Q: The target is a bacterial DUF4031 domain-containing protein: MAVYVDPIFDHGEKGLWCHLTGESMEELHTFAKQLGLRRIWFQPKSIPHYDLNPYLRQLAVENGAIPLSRKEFVKKVREMKAQWGE

The starting binder is a nanobody, numbered sequentially along its chain: QVQLQESGGGLVQPGGSLRLSCAASGFTFSDAYMSWVRQAPGEGREWVSGIYPGRDSTDYADSVKGRFTIARDNVKNTLYLLMDSLKSDDTAVYYCAKFSEINNRVPWDAKPSWGQGTQVTVSS

Predicted starting complex, target first:
């Protein structure tokens, strides 16, 4: 089971960040805790995720998160949602 | 107050090299995660590279991997970006940036402190 990050994007006045997601919620939350993220920062929207600034993104990749292009990330999310909806 | 001042930009030919510098003050530079961010005309800002304190952990955007090197000098409080094999797509204003490190703060507080920038132009 794996966790993924997309690229850092410019979100205007709020800054630059990316998204961390995972194939299972257990793995996502365990990985996020190891990065020092608090569970209350989790966003369960249509894509369950945490927001990572560049500092945390670099740490995530060093700790085994799989960096994907934006296109690859969207495709991966669609694949995971199809499996969940099975 | 965080102060960052970039220098070393200029006009270069494709395939050429430049070294950018960023003088830092107003914070403990040696403890800080530092980044380079660039903005091409009419585009959003693109994170380019980052370096943790201690100089032993670096990362790069895919667009610059293998061509750019981030480095730091904690004695001079200076961040560097060594750019090789420059392409026209590298034309941008380059900013030195300090992002917040997570310590009792939300991770999406992602607004950096940055300098005025230095222009890099790669002629065709």

All structures and binding outcomes here are computed, not measured.

The binder's Phe99, in CDR3, rests against the target's Leu16 and Pro54. Can you tell me whether Phe99Arg improves or worsens predicted binding?

A: It worsens it, so the starting design remains the parent, the best design so far and the base for the next variant. No reliable bound arrangement emerges. A charged arginine probably makes a poor substitute for a ring against these nonpolar side chains.

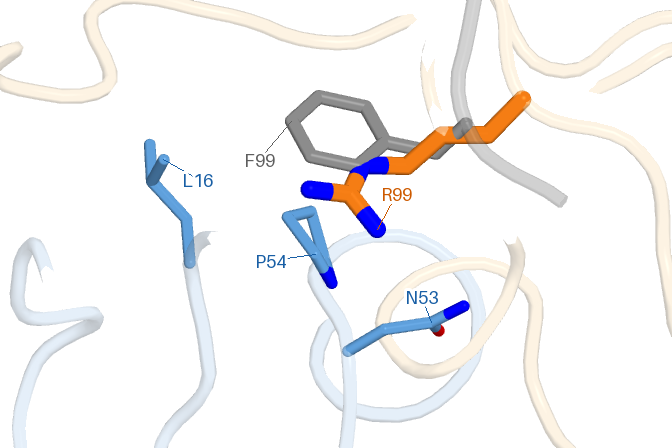
Phe99Arg laid onto the parent's pose, with the old side chain gray, the new one orange and target Leu16, Asn53 and Pro54 blue. Throughout, dashed lines are the polar contacts of just the one model drawn; a bond that most other predictions lack is treated as absent in the text.

Q: Asp59 in CDR2 lies against target Gln58, while Lys111 in CDR3 grazes target Glu13, Lys14 and Gly15. Is Asp59Tyr with Lys111His harmful or helpful to the complex?

A: Very harmful in the prediction, which leaves the binder's placement uncertain. Both mutations trade a charged side chain for a ring, so altered charge or shape could be responsible, at either position.

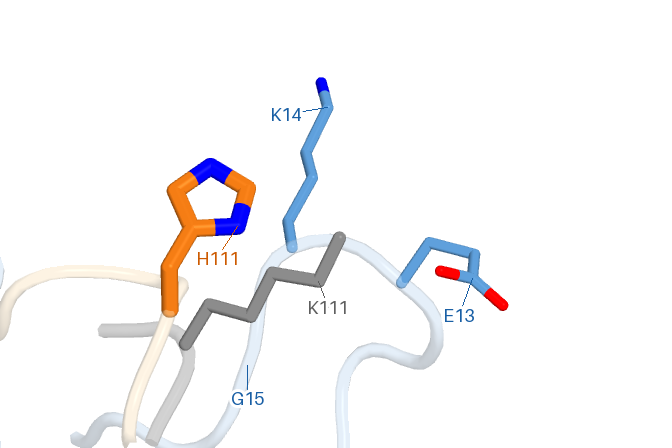
Lys111His overlaid on the parent's pose, beside target Glu13, Lys14 and Gly15.

Q: In CDR3, Pro107 contacts target Trp41. Ala110 sits against target Gly15 and Trp17 and forms a backbone-to-backbone hydrogen bond with Leu16. Is the variant with Pro107Thr and Ala110Tyr a stronger binder?

A: No, it is predicted to be far weaker, with no dependable pose. Tyrosine may crowd the target's strand, or losing proline may loosen the binder's loop.

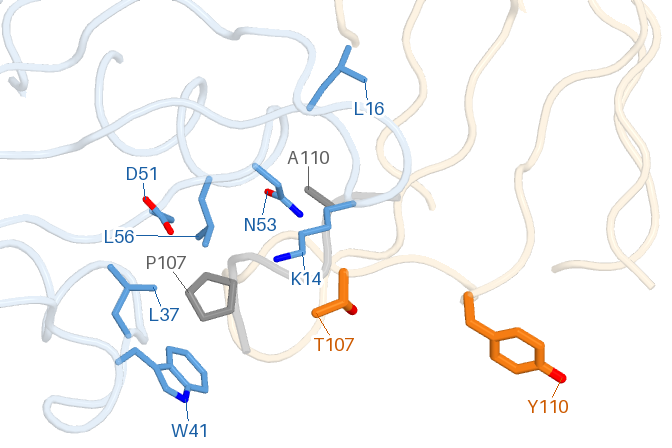
Pro107Thr and Ala110Tyr on the parent's pose, with target Lys14, Leu16, Leu37, Trp41, Asp51, Asn53 and Leu56.

Q: Tyr52 in CDR2 lies along a target helix, touching Tyr55, Gln58 and Leu59 and hydrogen bonding to the backbone of Tyr55 and Leu59. Does Tyr52His improve or worsen binding?

A: It worsens predicted binding, and the new contacts are uncertain. Histidine's smaller, more polar ring probably covers this helix face less well.

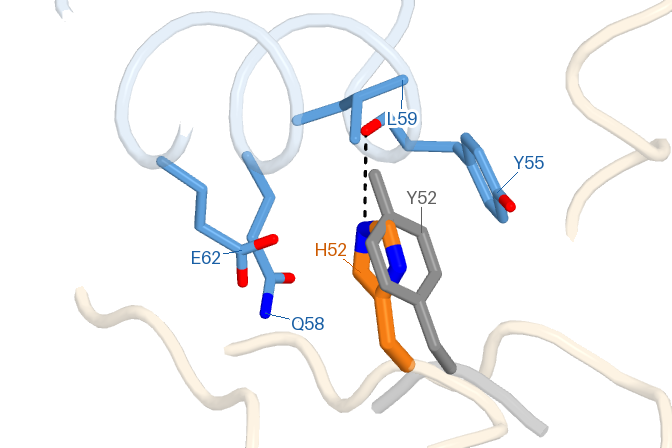
Tyr52His with target Tyr55, Gln58, Leu59 and Glu62.

Q: Tyr33 in CDR1 presses against target Pro54, Tyr55 and Gln58, with hydrogen bonds to Gln58 and the Pro54 backbone. Is Tyr33Asp harmful or helpful?

A: Very harmful, according to the prediction, and no clear binding mode appears. Aspartate likely falls short of the surface the ring covers and puts a charge where water has limited access.

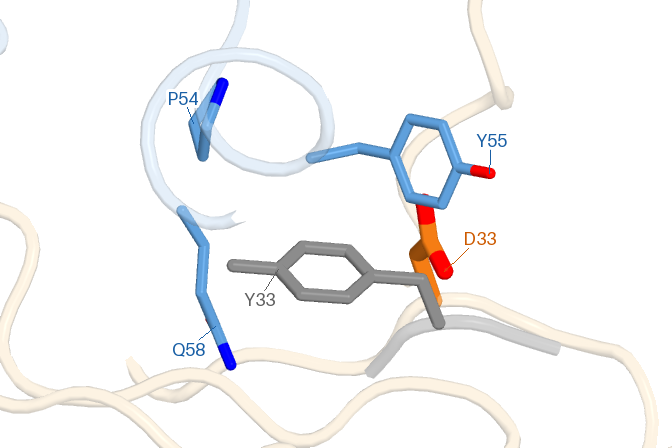
Tyr33Asp placed on the parent's pose, near target Pro54, Tyr55 and Gln58.

Q: Phe99Asn and Pro107Asp together replace CDR3 residues that touch target Leu16 and Pro54, and Trp41, respectively. Is this variant a stronger binder?

A: No, it is expected to bind much more weakly, and its position is unresolved. Small polar side chains probably suit these largely nonpolar partners badly, though neither mutation can be singled out.

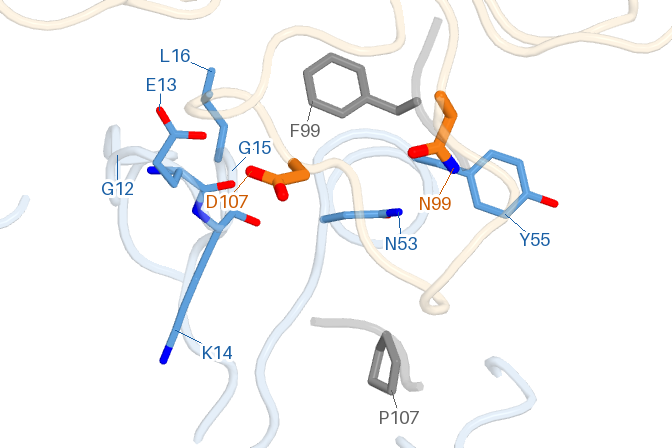
Phe99Asn and Pro107Asp on the parent's pose, with target Gly12, Glu13, Lys14, Gly15, Leu16, Asn53 and Tyr55.

Q: Arg55 in CDR2 has no consistent contact with the target. Can you tell me whether Arg55Gly improves or worsens binding?

A: It greatly worsens predicted binding and leaves the pose in doubt. The parent's contacts don't explain this. Glycine might make CDR2 too flexible, or the positive charge might matter at a distance.

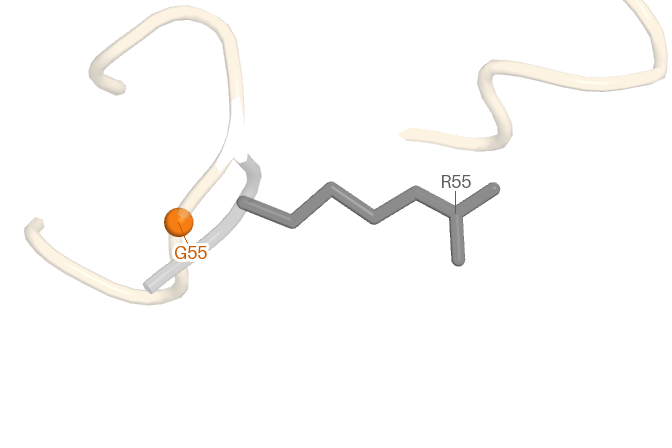
Arg55Gly, with no target residue near enough to draw.

Q: Pro107Phe puts an aromatic ring where the binder's proline meets target Trp41. Is that harmful or helpful?

A: Very harmful to the modelled complex, which has no trustworthy arrangement. Being nonpolar is apparently not enough here. Proline's compact shape and constrained backbone may be what matters, which would also fit the threonine and aspartate variants.

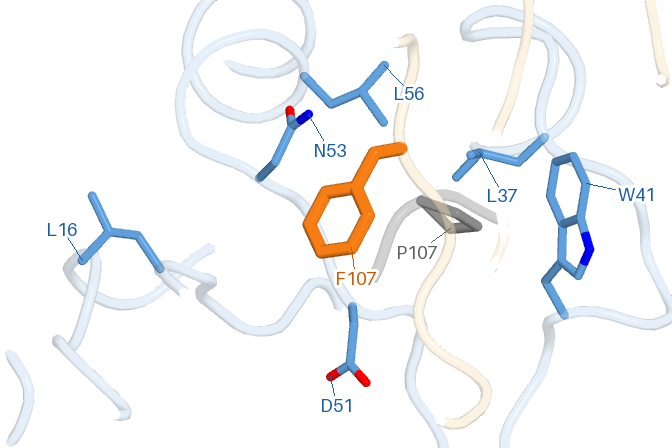
Pro107Phe among target Leu16, Leu37, Trp41, Asp51, Asn53 and Leu56.

Q: In CDR2, Gly50 only brushes target Gln58, while Tyr52 covers target Tyr55, Gln58 and Leu59. Does Gly50Ser with Tyr52Asn make a stronger binder?

A: No, a weaker one by prediction, with contacts too uncertain to describe. As with histidine, a smaller polar residue at 52 probably gives up useful packing, although the serine may contribute too.

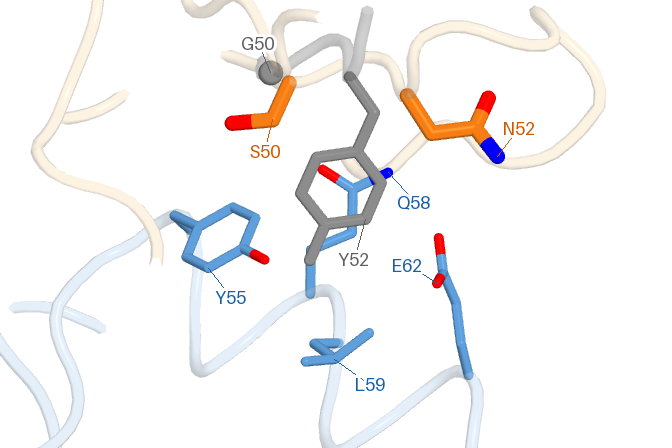
Gly50Ser and Tyr52Asn with target Tyr55, Gln58, Leu59 and Glu62.

Q: Between those binder positions, Ile51 makes only glancing contact with target Gln58. Does Ile51Leu improve or worsen binding?

A: It worsens computed binding, and no firm pose results. So slight a contact offers little explanation. Moving the side chain's branch point might disturb the packing that supports CDR2.

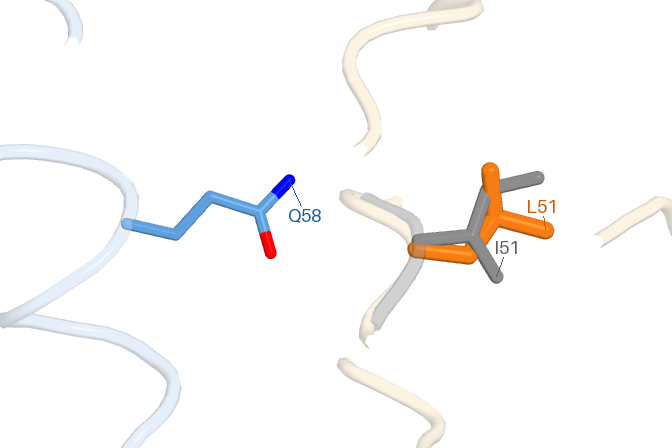
Ile51Leu superimposed on the parent's pose, beside target Gln58.

Q: Is Lys111Ser harmful or helpful, given that this CDR3 lysine only skims target Glu13, Lys14 and Gly15?

A: It is predicted to be very harmful, with the binder's location unsettled. Both variants that remove this lysine fare badly, so it may attract target Glu13 or help shape CDR3, though its light contacts establish neither.

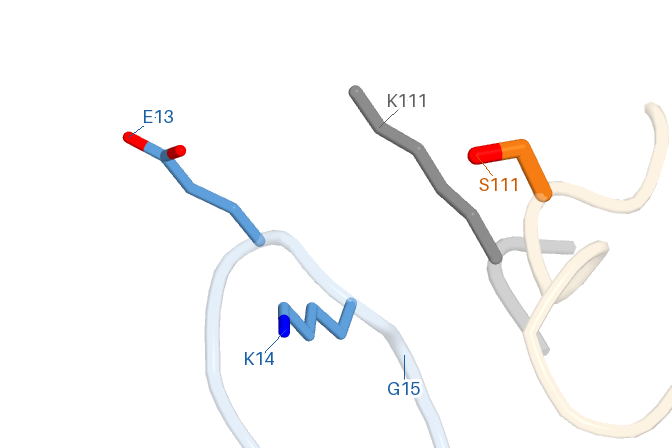
Lys111Ser near target Glu13, Lys14 and Gly15.

Q: Tyr52Phe removes the hydroxyl from the CDR2 residue that hydrogen bonds to the backbone of target Tyr55 and Leu59. Is this variant a stronger binder?

A: Yes, far stronger in the prediction, and it becomes the parent. Phe52 loses those hydrogen bonds but still contacts target Tyr55, Gln58 and Leu59, and adds Glu62. Elsewhere, the binder's Gly50 backbone bonds to target Gln58 and Pro107 meets target Asp51, while framework Trp114 leaves target Leu16.

This site seems to prefer a wholly nonpolar ring, consistent with the histidine and asparagine results. The hydroxyl's bonds may not repay the cost of taking it out of water.

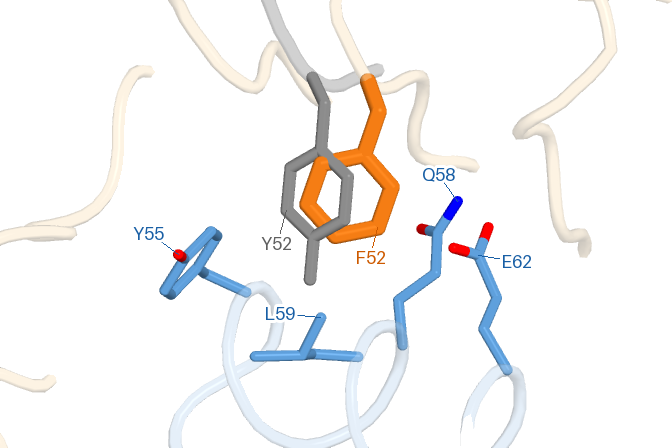
Tyr52Phe against target Tyr55, Gln58, Leu59 and Glu62.

Q: In CDR3, Phe99 touches target Leu16 and Pro54, and Asn104 has no lasting target contact. Does Phe99Trp with Asn104Gly improve or worsen binding?

A: It improves predicted binding, and both mutations join Tyr52Phe in the parent. Trp99 lies against target Asn53 and Pro54, while Gly104 still has no regular partner.

Contacts shift along the loop. The binder's Val106 moves from target Trp41 to Tyr55, which binder Glu101 largely releases, and Trp108 gains contact with target Trp41. The backbone hydrogen bond to target Asn53 passes from binder Ser100 to Pro107. The larger ring, glycine's flexibility or both may let CDR3 settle differently.

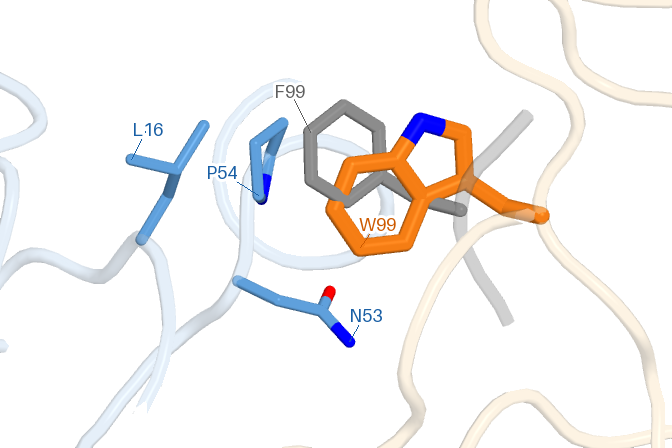
Phe99Trp with target Leu16, Asn53 and Pro54.

Q: Trp99 now touches target Asn53 and Pro54. Trp108, also in CDR3, contacts target Trp17, Trp41 and Asp51, and its backbone bonds to Asn53. Is Trp99Tyr with Trp108Tyr harmful or helpful?

A: Neither; the prediction is roughly neutral, and the parent keeps its tryptophans. Tyr99 touches target Pro54, while Tyr108 meets target Trp17, Leu37 and Trp41 and retains the bond to Asn53. Tyrosine rings seem able to do much the same job, at least as a pair.

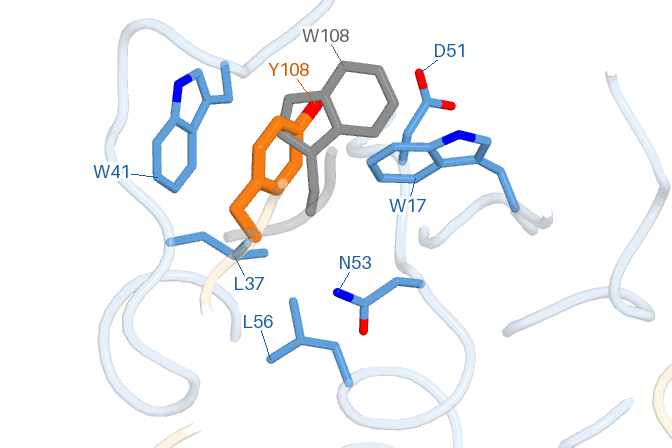
Trp108Tyr among target Trp17, Leu37, Trp41, Asp51, Asn53 and Leu56.

Q: The binder's Tyr33 still lies against target Pro54, Tyr55 and Gln58 and hydrogen bonds to Gln58. Is the Tyr33Leu variant a stronger binder?

A: No, it is computed to be much weaker and cannot be placed reliably. Leucine is nonpolar but has neither a flat ring nor a hydroxyl, suggesting that one or both matter here.

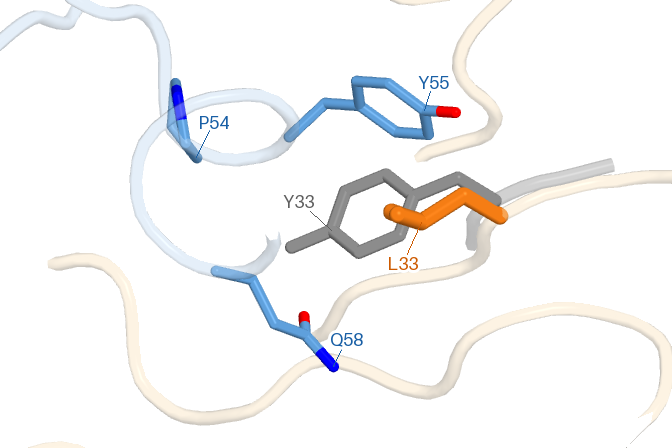
Tyr33Leu beside target Pro54, Tyr55 and Gln58.

Q: Ser57 in CDR2 bonds through its backbone to target Gln58, and Trp108 engages target Trp17, Trp41, Asp51 and Asn53. Does Ser57Arg with Trp108Val improve or worsen binding?

A: It sharply worsens predicted binding. Arg57 keeps the backbone bond and adds a salt bridge to target Glu62, but Val108 reaches only target Trp41. Losing the large ring and the Asn53 bond plausibly outweighs the salt bridge, though arginine's own effect is unknown.

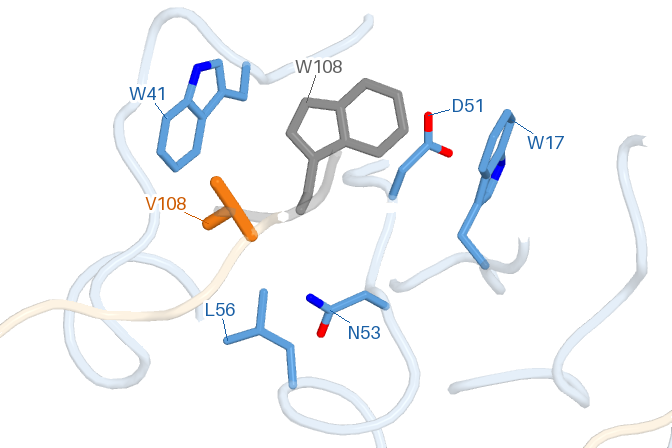
Trp108Val with target Trp17, Trp41, Asp51, Asn53 and Leu56.

Q: Is Tyr33Arg, which replaces the CDR1 ring on target Pro54, Tyr55 and Gln58, harmful or helpful?

A: Very harmful by prediction, with no convincing bound structure. Arginine offers length and hydrogen bonding, yet fares as badly as aspartate and leucine. The site probably depends on tyrosine's particular shape.

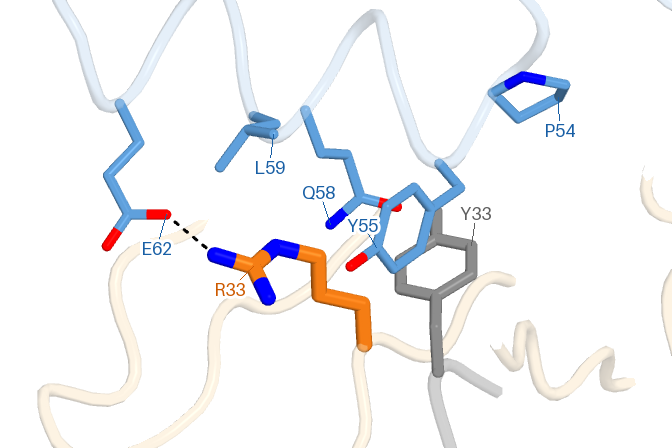
Tyr33Arg near target Pro54, Tyr55, Gln58, Leu59 and Glu62.

Q: Val106 in CDR3 leans on target Tyr55. Is the Val106Gln variant a stronger binder?

A: No, it is predicted to be weaker. Gln106 contacts target Trp41 instead. The binder's Pro107 and Trp108 lose their backbone bonds to target Asn53, and Trp108 parts from target Trp41. Binder Trp99 and Ile102 gain contacts with target Leu16 and Leu56, respectively, apparently without compensating. The longer, polar side chain seems to pull the loop out of position.

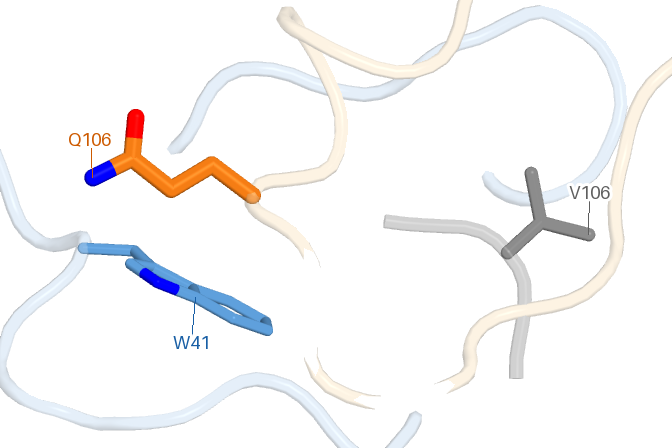
Val106Gln beside target Trp41, with the parent laid onto the variant's pose.

Q: Glu101 in CDR3 makes only faint contact with target Tyr55. Can you tell me whether Glu101Thr improves or worsens binding?

A: It improves predicted binding and is carried forward. Thr101 has no persistent target contact, so direct interactions don't explain the gain. Removing a negative charge or adding a branched side chain may favor the loop's bound shape.

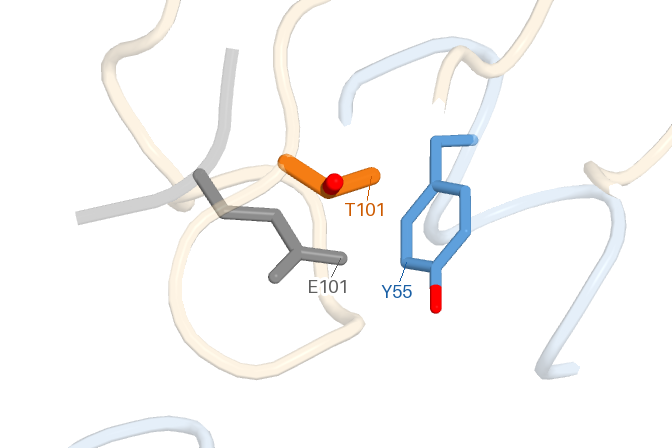
Glu101Thr near target Tyr55.

Q: Which design ranks highest overall?

A: The one with Tyr52Phe, Phe99Trp, Glu101Thr and Asn104Gly, which has a confidently modelled interface and is predicted to bind far better than the start: QVQLQESGGGLVQPGGSLRLSCAASGFTFSDAYMSWVRQAPGEGREWVSGIFPGRDSTDYADSVKGRFTIARDNVKNTLYLLMDSLKSDDTAVYYCAKWSTINGRVPWDAKPSWGQGTQVTVSS

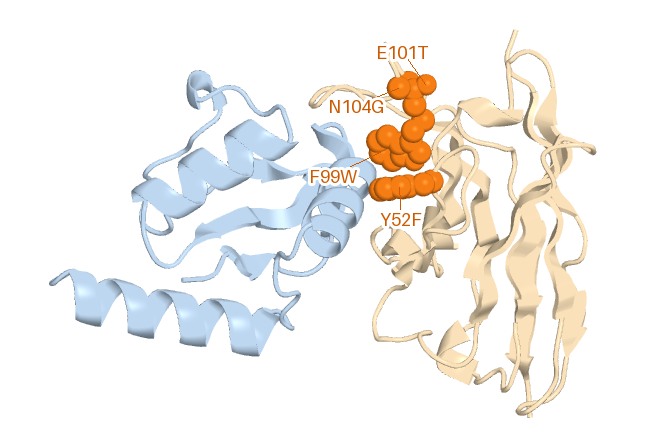
The whole final complex, with the target pale blue, the binder pale orange and side chains that differ from the start as orange spheres.

Q: What does this target want from a binder?

A: The predictions favor aromatic rings along the target helix from Pro54 to Glu62: tyrosine at binder position 33, phenylalanine at 52 and a large ring at 99. They also favor an aromatic residue at 108, against target Trp17, Leu37 and Trp41. Compact Val106 and Pro107 appear to position the CDR3 backbone for hydrogen bonding to target Asn53, and threonine is preferred to glutamate at 101.

Around this core, the final model pairs binder Arg45, Arg55 and Asp59 with target Asp10, Glu62 and Arg57, respectively. Framework Val37 covers target Leu16, and Trp47 covers target Ile8 and Pro54, though no variant tests the framework.

The predictions argue against replacing binder Tyr33 or Pro107, putting polar residues at 52 or 106, and giving up the rings at 99 or 108. They also favor keeping Ile51, Arg55 and Lys111, where mutations weaken modelled binding despite little direct contact in the starting design.